The target is a YbgC/FadM family acyl-CoA thioesterase from Pseudomonadota, possibly a single domain of the full protein. Its site is mostly helical, with an adjoining loop and the edge of a strand. The binder is a nanobody, numbered sequentially along its chain rather than by an antibody scheme.

Target sequence: MANVLKKFTYQTKIYYEDTDAGGIVYYANYLKYFERARTELIYSFGYNHKELNDKFDIKIVVHKFSITYKKPIFFEDKIIVESFVRDVSNLRIEMAQNVLRDKEVLAEAMVELVTIDNMGKPKIIPEDLKVKLSSCIQLKT

Starting nanobody: QVQLQESGGGLVQAGGSLRLSCAASGSIAGARFLTWYRQAPGKQREWVATMLSDGSTVYASSVEGRFTLSRDNAKNTVYLQMNSLKPEDTAVYYCNLVLDNKAYWGQGTQVTVSS

Structure prediction before any mutation:
């Protein structure tokens, strides 16, 4: 039985500054859309990055990121970034993220996040955040 | 905009009980997470208990079996029943509510447990 993952969405528009001379989103800009979507997900759990740092001594950083570009994103497109928490351990959060236009998948990504302290050393995810993230992995099927 | 106000703190002897209340200025029926945190002087904020969106409750190991989290949607209030209190439970207790992807915090209520 496969786990049913909770879907998180972030919606944005593509502006001229996002595109190259051909009117297509420059490939590096996809990372910005994915990061903003992950930040909105963190907000939905009752945290923000400043609070995590200042009160919990936690920074969430990208350890590994892979992306498959399937179709171009064009100037003035409206896109949705879908984010899913796939796994949570004491030090790692694994996520899948997709970019869509309407129902068409434009890009697919896998990201591994790690938690570190202000000195850059590994730090165990706050128990509450881990509980909240874990609650998104196993919906009743 | 939701405002939260904690109450029910105070001084209590070890082994005693307190019930904390967190009154919201608006409906809590759609809240995603209802959480209590606590912070002792000079220490980082510590998680105490969370009510998840499906109504289930999860507790930090240090309080499990002694504390009970509940809600009353009609009164827009979250409760933390604290039994068998210990001096290490001394802290300012904060209520946190996540609603519409936005976090709301109360000002905190002091709990002091004397030995």
């Amino acid at each position: 039985m496969a786990n049913v993952l909770k879907k998180f969405t972030y919606q944005t528009k593509i502006y001229y500054e996002d595109t190259d001379a051909g009117g297509i989103v420059y490939y590096a800009n996809y990372l910005k859309y994915f990061e903003r979507a992950r930040t909105e997900l963190i907000y939905s759990f009752g945290y923000n990055h400043k609070e995590l740092n200042d009160k919990f001594d936690i920074k969430i950083v990208v350890h590994k990121f892979s992306i498959t570009y399937k179709k171009p994103i064009f100037f003035e497109d409206k896109i949705i970034v879908e984010s899913f928490v796939r796994d949570v351990s004491n030090l790692r959060i694994e996520m899948a993220q997709n970019v869509l236009r309407d129902k068409e998948v434009l890009a697919e990504a896998m990201v591994e996040l790690v938690t570190i302290d202000n000195m850059g050393k590994p730090k165990i995810i706050p128990e509450d955040l881990k509980v909240k993230l874990s609650s998104c992995i196993q919906l009743k099927t | 905009q939701v405002q939260l106000q904690e109450s029910g703190g105070g001084l209590v002897q070890a082994g005693g009980s307190l019930r904390l209340s967190c009154a919201a200025s608006g409906s809590i029926a759609g809240a995603r997470f209802l959480t209590w945190y606590r912070q002792a002087p000079g220490k980082q904020r510590e998680w105490v208990a969370t009510m998840l969106s499906d109504g289930s409750t999860v507790y930090a190991s240090s309080v499990e079996g002694r504390f009970t989290l509940s809600r009353d949607n009609a009164k827009n209030t979250v409760y933390l029943q604290m039994n068998s209190l210990k001096p290490e439970d001394t802290a300012v207790y904060y209520c946190n509510l996540v609603l519409d992807n936005k976090a709301y915090w109360g000002q905190g209520t002091q709990v002091t447990v004397s030995s």

Every structure and every verdict on binding here comes from computation, with nothing measured. Each round mutates the template, the best design so far, and is judged against it. Mutations always refer to the nanobody.

What happens with p.Thr50Ala, in CDR2? Predicted binding is much weaker, and the model can no longer place the nanobody reliably. Thr50 only grazes the target's Asp128 and Lys132, so its contacts hardly explain so large a loss.

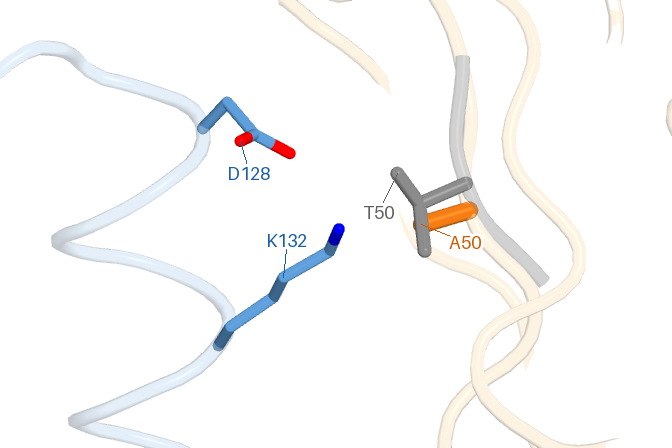
The site of p.Thr50Ala beside the target's Asp128 and Lys132, with the old side chain gray, the new one orange and target residues blue. Dashes in these pictures mark polar contacts in a single prediction; some don't hold up in repeat predictions, and the text doesn't count them.

What if the hydroxyl stays, in p.Thr50Ser + p.Asn101Met? This variant is far less likely to bind, by the model, and has no dependable pose. Serine lacks threonine's methyl group, while methionine replaces a polar CDR3 amide that rests on the target's Ser44. Either could be responsible.

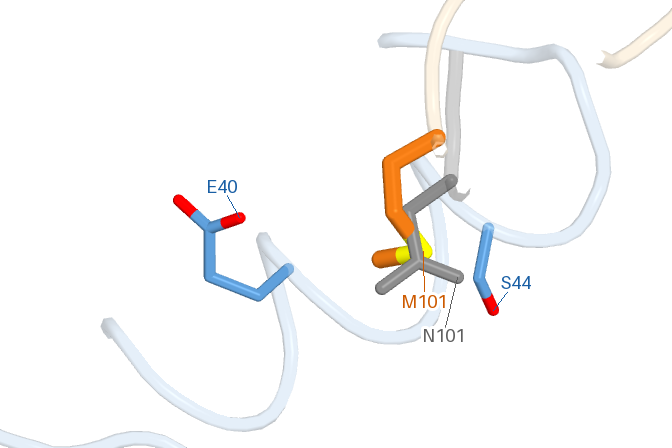
The p.Asn101Met mutation near the target's Glu40 and Ser44.

How does p.Arg32Asn + p.Asn96Gln fare, in CDR1 and CDR3? It is predicted to boost binding and becomes the template. Arg32 lay against the target's Phe8 and Ser44, with its positive charge close to Lys6. Neutral Asn32 instead hydrogen-bonds to the backbone of Ser44. Asn96 only brushed the target's Lys132, whereas the longer Gln96 bonds to the backbone of Gly46.

Elsewhere, the nanobody's Gln44 and Asn101 gain hydrogen bonds to the target backbone at Lys55 and Glu40, respectively, and its Val98 settles on Ser44. Charge relief and backbone bonding may both help, but this round cannot divide the credit.

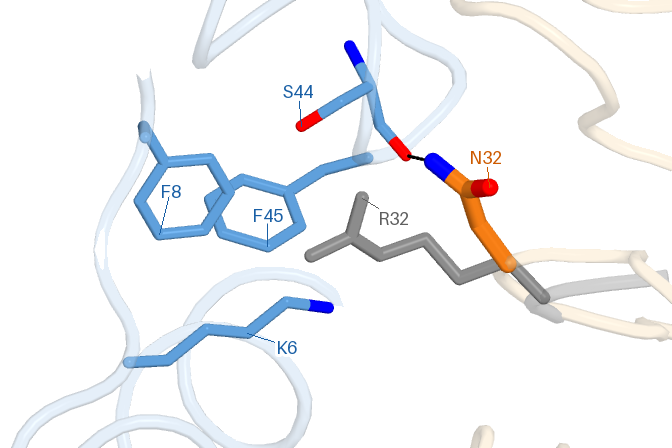
The p.Arg32Asn mutation with the target's Lys6, Phe8, Ser44 and Phe45.

What about p.Phe33Leu + p.Thr50Arg, in CDR1 and CDR2? Predicted binding weakens sharply, and no convincing complex forms. Phe33 sits against the target's Phe45 and Lys132, and leucine offers less surface there. Arginine also brings bulk and positive charge near that lysine, so there are two suspects.

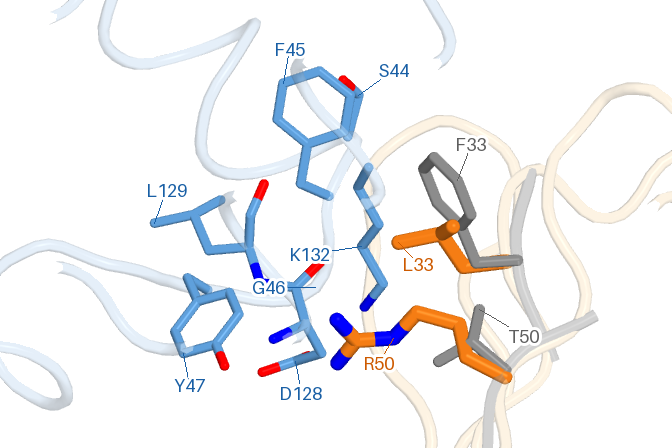
The p.Phe33Leu + p.Thr50Arg variant overlaid on the template's pose, near the target's Phe45, Asp128 and Lys132.

How does the target respond to p.Leu52Glu, in CDR2? The nanobody becomes far less likely to bind, by the model, and its placement is uncertain. Leu52 lies on the target's Ser135. A carboxylate is costly to strip of water, which may make it a poor substitute for hydrocarbon against this helix.

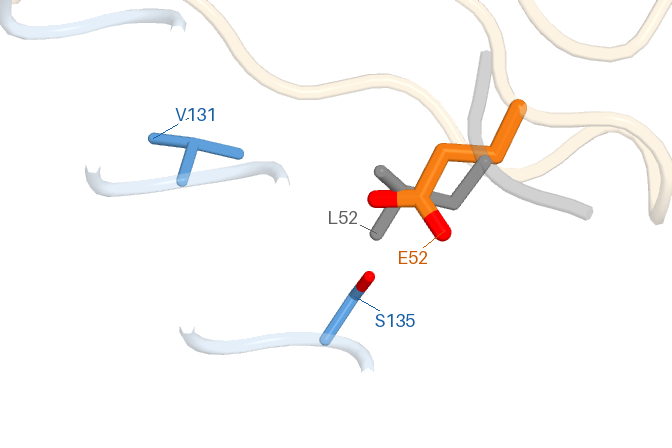
The p.Leu52Glu mutation beside the target's Val131 and Ser135.

What does p.Asn101Asp do in CDR3? It is predicted to diminish binding. Asn101 hydrogen-bonds to the target's Glu40, backbone included, and rests on Tyr43 and Ser44. Asp101 loses those bonds and lies against Phe8 and Ser44. The nanobody's Gln96 gains a bond to Lys132, but Asn32 loses its own to Ser44. Aspartate has no side-chain hydrogen to donate and is probably repelled by Glu40.

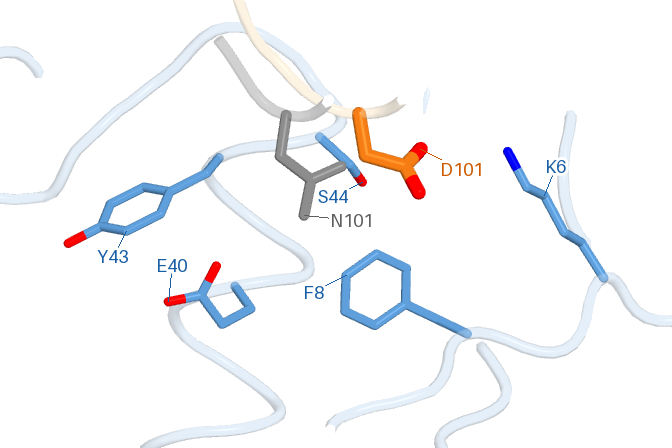
The p.Asn101Asp mutation with the target's Phe8, Glu40, Tyr43 and Ser44.

What follows from p.Ser53Met, in CDR2? Predicted binding is stronger, and this becomes the template. Ser53 skimmed the target's Lys6, and Met53 only skims Cys136, so direct contact explains little. The nanobody's Thr35 gains a hydrogen bond to the target's Lys132, suggesting a small adjustment in how the proteins sit together.

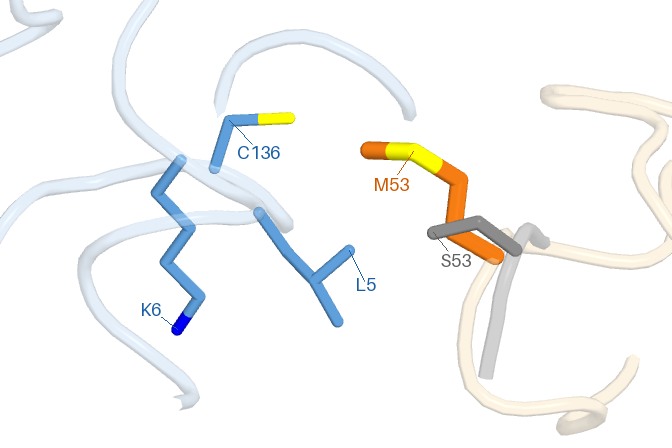
The p.Ser53Met mutation near the target's Leu5, Lys6 and Cys136.

Where does p.Asn32His + p.Gln96Trp lead? The pair is predicted to diminish binding greatly. His32 makes no lasting contact, and Trp96 merely leans on the target's Gly46, so the backbone bonds of both amides disappear. So do the nanobody's bonds from Thr35 to Lys132 and Asn101 to the Glu40 backbone, along with Val98's packing. The rings may fit poorly where flexible amides could reach the backbone, though neither is tested alone.

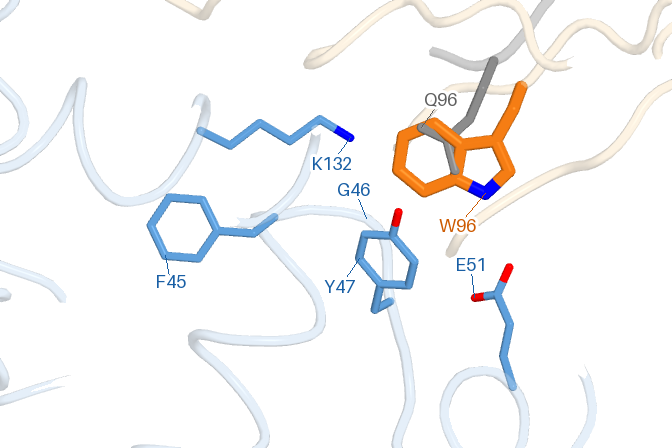
The p.Gln96Trp mutation with the target's Phe45, Gly46 and Tyr47.

And p.Val98Thr, in CDR3? Predicted binding is essentially unchanged, so the template stays. Threonine is shaped like valine, keeps its packing on the target's Ser44 and adds a hydrogen bond to that residue's backbone. However, the nanobody's Asn101 loses its Glu40 backbone bond and its hold on Ser44. Gain and loss appear to cancel.

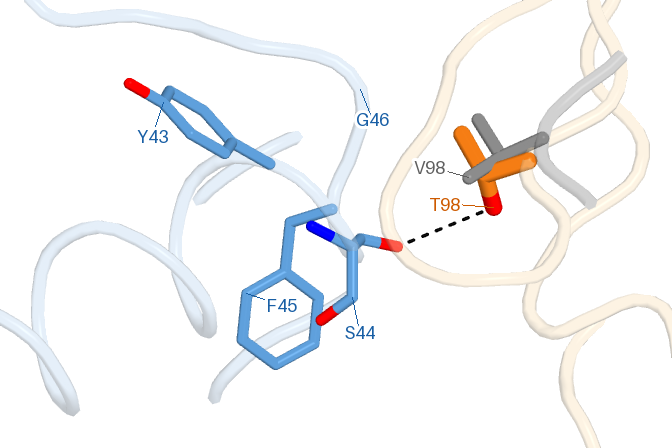
The p.Val98Thr mutation beside the target's Tyr43, Ser44 and Phe45.

What would you expect of p.Phe33Ser + p.Asn101Tyr? It is much less likely to bind, by the model, which finds no trustworthy arrangement. Serine removes the ring that meets the target's Phe45 and Lys132, and tyrosine puts a large ring where an amide bonded to Glu40. Both plausibly hurt.

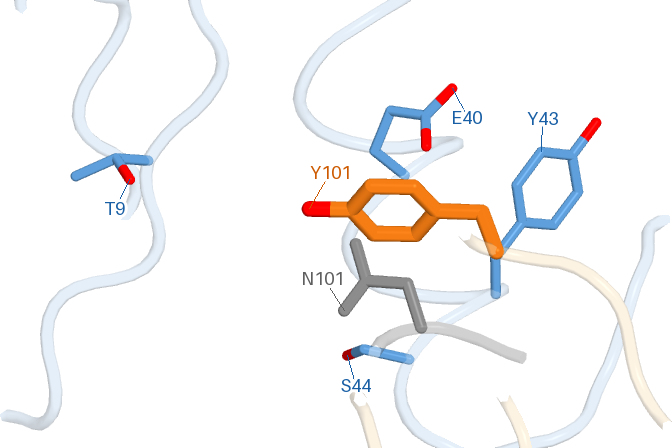
The p.Asn101Tyr mutation near the target's Glu40, Tyr43 and Ser44.

How about p.Thr35Tyr + p.Val98Thr, in CDR1 and CDR3? Predicted binding is far weaker, with no reliable docking. Since p.Val98Thr alone made little difference on this template, suspicion falls on Tyr35. Its ring probably cannot fit where the small threonine bonds to the target's Lys132.

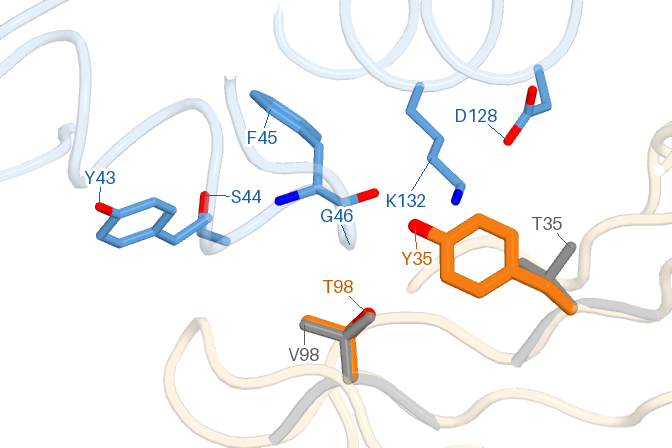
The p.Thr35Tyr + p.Val98Thr variant overlaid on the template's pose, near the target's Ser44, Asp128 and Lys132.

What comes of p.Thr50Ala + p.Lys102Thr, in CDR2 and CDR3? It is more likely to bind, by the model, and becomes the template. Ala50 just grazes the target's Lys132, no longer reaching Asp128, and neither residue at position 102 holds a contact. The nanobody's Met53 now packs on Phe8, while Leu52 leaves Ser135 and Asn101 loses its Glu40 backbone bond and Ser44 packing.

These contacts do not clearly explain the gain. The same alanine was very costly in the starting design, so its effect may depend on the new partner mutation or on those adopted since.

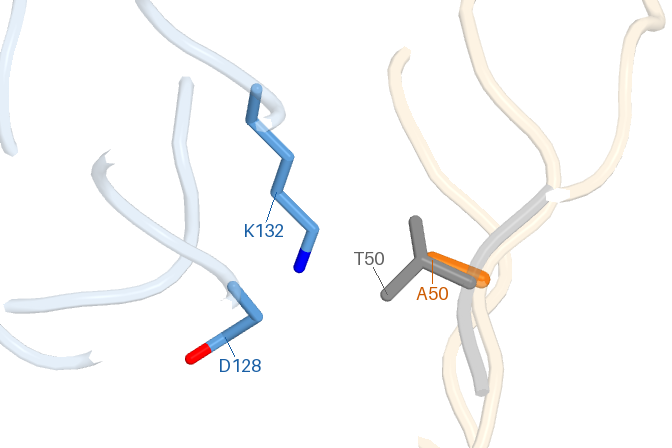
The p.Thr50Ala mutation with the target's Asp128 and Lys132.

What is the effect of p.Phe33Asn + p.Asn101Ser? It is predicted to diminish binding severely, leaving the pose unresolved. A small polar amide is unlikely to replace the ring against the target's Phe45 and Lys132, and serine may be too short to keep Asn101's bond to Glu40.

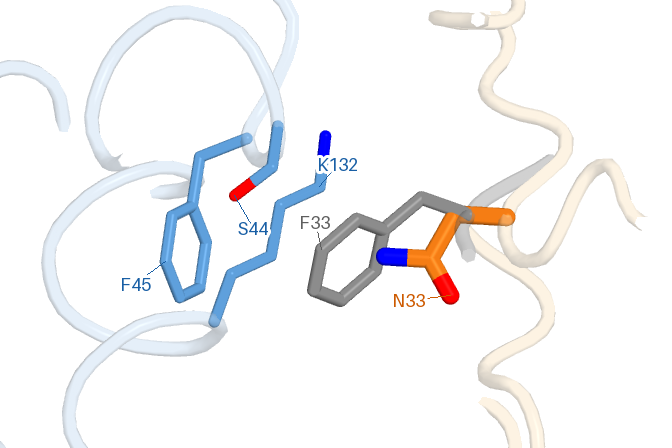
The p.Phe33Asn mutation overlaid on the template's pose, beside the target's Ser44, Phe45 and Lys132.

What does the model make of p.Phe33Trp + p.Val98Lys? Predicted binding is much weaker, and no credible pose emerges. Tryptophan stays aromatic but needs more room by the target's Phe45 and Lys132. Lysine puts a long, charged chain where compact valine rests on Ser44. The two effects cannot be separated.

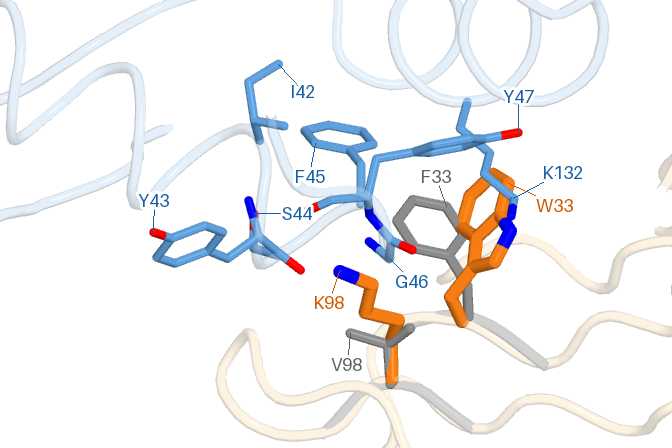
The p.Phe33Trp + p.Val98Lys variant near the target's Ser44, Phe45 and Lys132.

What if p.Asn32Arg restores the original residue? The design is less likely to bind, by the model. Arg32 lies on the target's Ser44 without asparagine's backbone bond. The nanobody's Met53 also loses Phe8, although Asn101 regains its Glu40 backbone bond and Ser44 packing. This lone reversal supports a contribution from Asn32 itself, probably through its hydrogen bond.

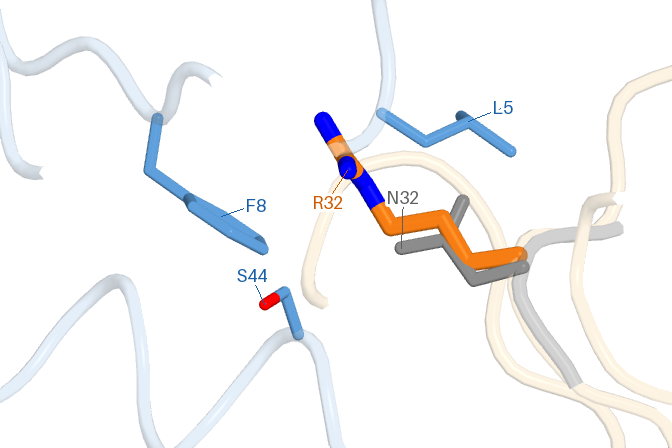
The p.Asn32Arg mutation with the target's Leu5, Phe8 and Ser44.

How does p.Phe33Val + p.Asn101Asp turn out? Predicted binding drops steeply, and the model cannot settle on a complex. Asp101, near the target's Glu40, was already unfavorable on an earlier template. Valine probably adds to the damage by covering less of Phe45 and Lys132.

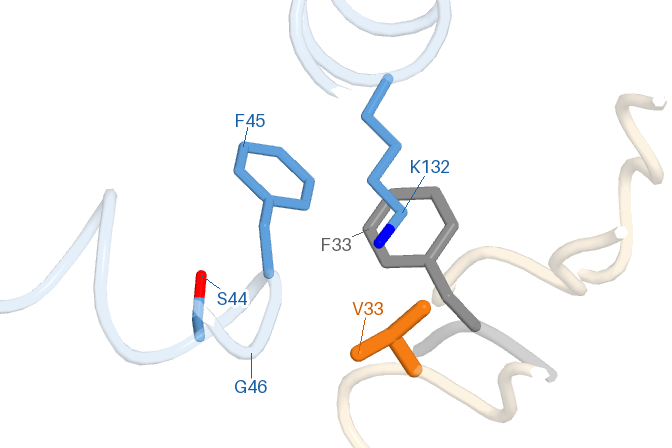
The p.Phe33Val mutation beside the target's Ser44, Phe45 and Lys132.

What happens when CDR2 receives p.Ala50Val + p.Leu52Ile? The pair is predicted to diminish binding. Val50 now packs on the target's Lys132, which alanine only brushed, while position 52 shifts from Lys132 to Ser135. The nanobody's Asn101 gains a Glu40 backbone bond and packing on Tyr43 and Ser44. The added contacts do not explain the decline, though branching close to the backbone may alter how CDR2 sits.

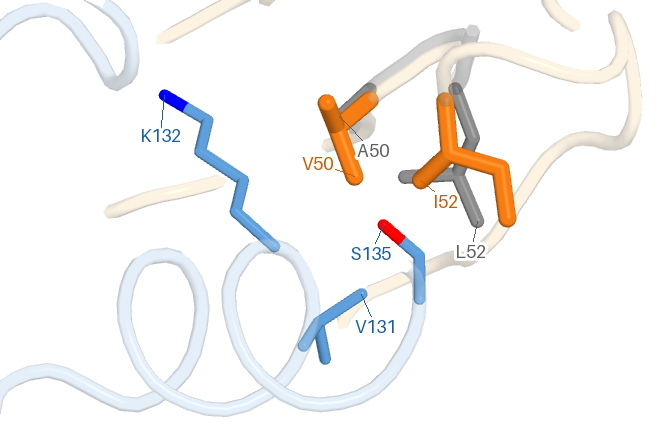
The p.Ala50Val + p.Leu52Ile variant with the target's Val131, Lys132 and Ser135.

And what of p.Phe33Trp + p.Ala103Gly, in CDR1 and CDR3? It is far less likely to bind, by the model. Trp33 keeps the target's Phe45 and Lys132, reaches Cys136 and bonds to the Ser44 backbone. Gly103 loses alanine's light touch on Gly46. The nanobody's Asn101 regains its Glu40 backbone bond and Ser44 packing, but Tyr37 loses a hydrogen bond to Lys132, and Met53 leaves Phe8. The larger ring may displace its neighbors, or glycine may loosen CDR3.

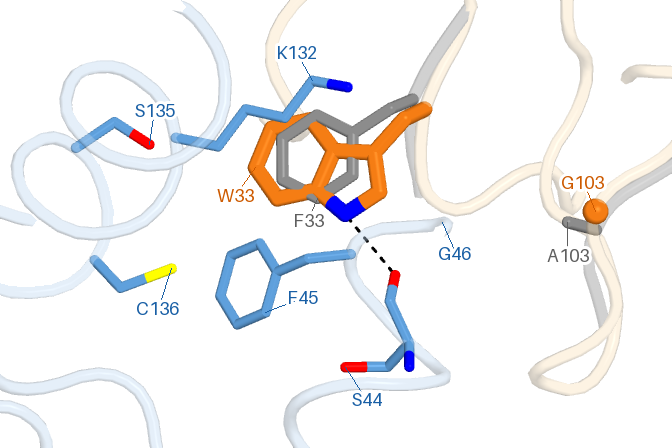
The p.Phe33Trp + p.Ala103Gly variant near the target's Ser44, Phe45, Gly46, Lys132 and Cys136.

The best design therefore carries p.Arg32Asn + p.Thr50Ala + p.Ser53Met + p.Asn96Gln + p.Lys102Thr. Its predicted binding is far stronger than the starting nanobody's, and its interface is modelled with confidence.

Final nanobody: QVQLQESGGGLVQAGGSLRLSCAASGSIAGANFLTWYRQAPGKQREWVAAMLMDGSTVYASSVEGRFTLSRDNAKNTVYLQMNSLKPEDTAVYYCQLVLDNTAYWGQGTQVTVSS

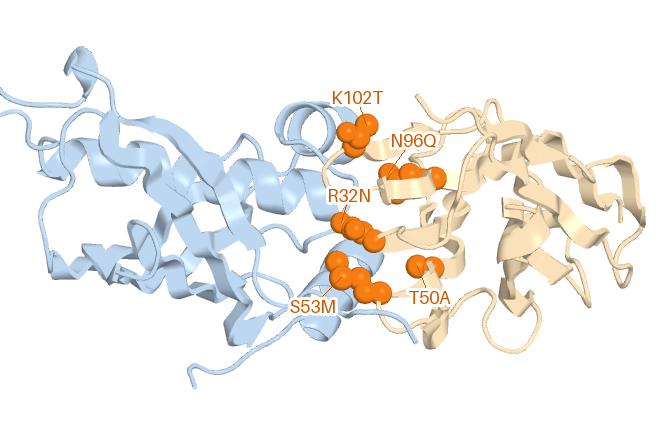
The whole final complex, with the target pale blue, the nanobody pale orange and side chains that differ from the start as orange spheres.

So what does this target want from a binder? The predictions favor neutral amides along one edge of the site: the nanobody's Asn32 and Gln96 bond to the target backbone at Ser44 and Gly46, and Asn101 bonds to Glu40. Nearby, position 98 suits a compact valine or threonine.

They also favor Phe33 against the target's Phe45 and Lys132. Every variant replacing it fared far worse, though each carried a second mutation. The same lysine takes hydrogen bonds from the nanobody's Thr35 and Tyr37 and packing from Leu52, while Met53 covers Phe8 and Cys136. Alanine works at position 50, but was favored only in the later background with Thr102.

The framework contributes too, although these positions were never varied. The nanobody's Tyr37 bonds to the target's Asp128, Trp47 lies on Glu127 and Asp128, Gln44 meets Lys55 and Phe56, and Arg45 forms a salt bridge with Glu51.

The predictions argue against acidic residues at nanobody positions 52 and 101, arginine at 32, and probably bulky rings at 35 and 96. Extra contacts alone are a poor guide, since several variants gained them with no improvement in predicted binding.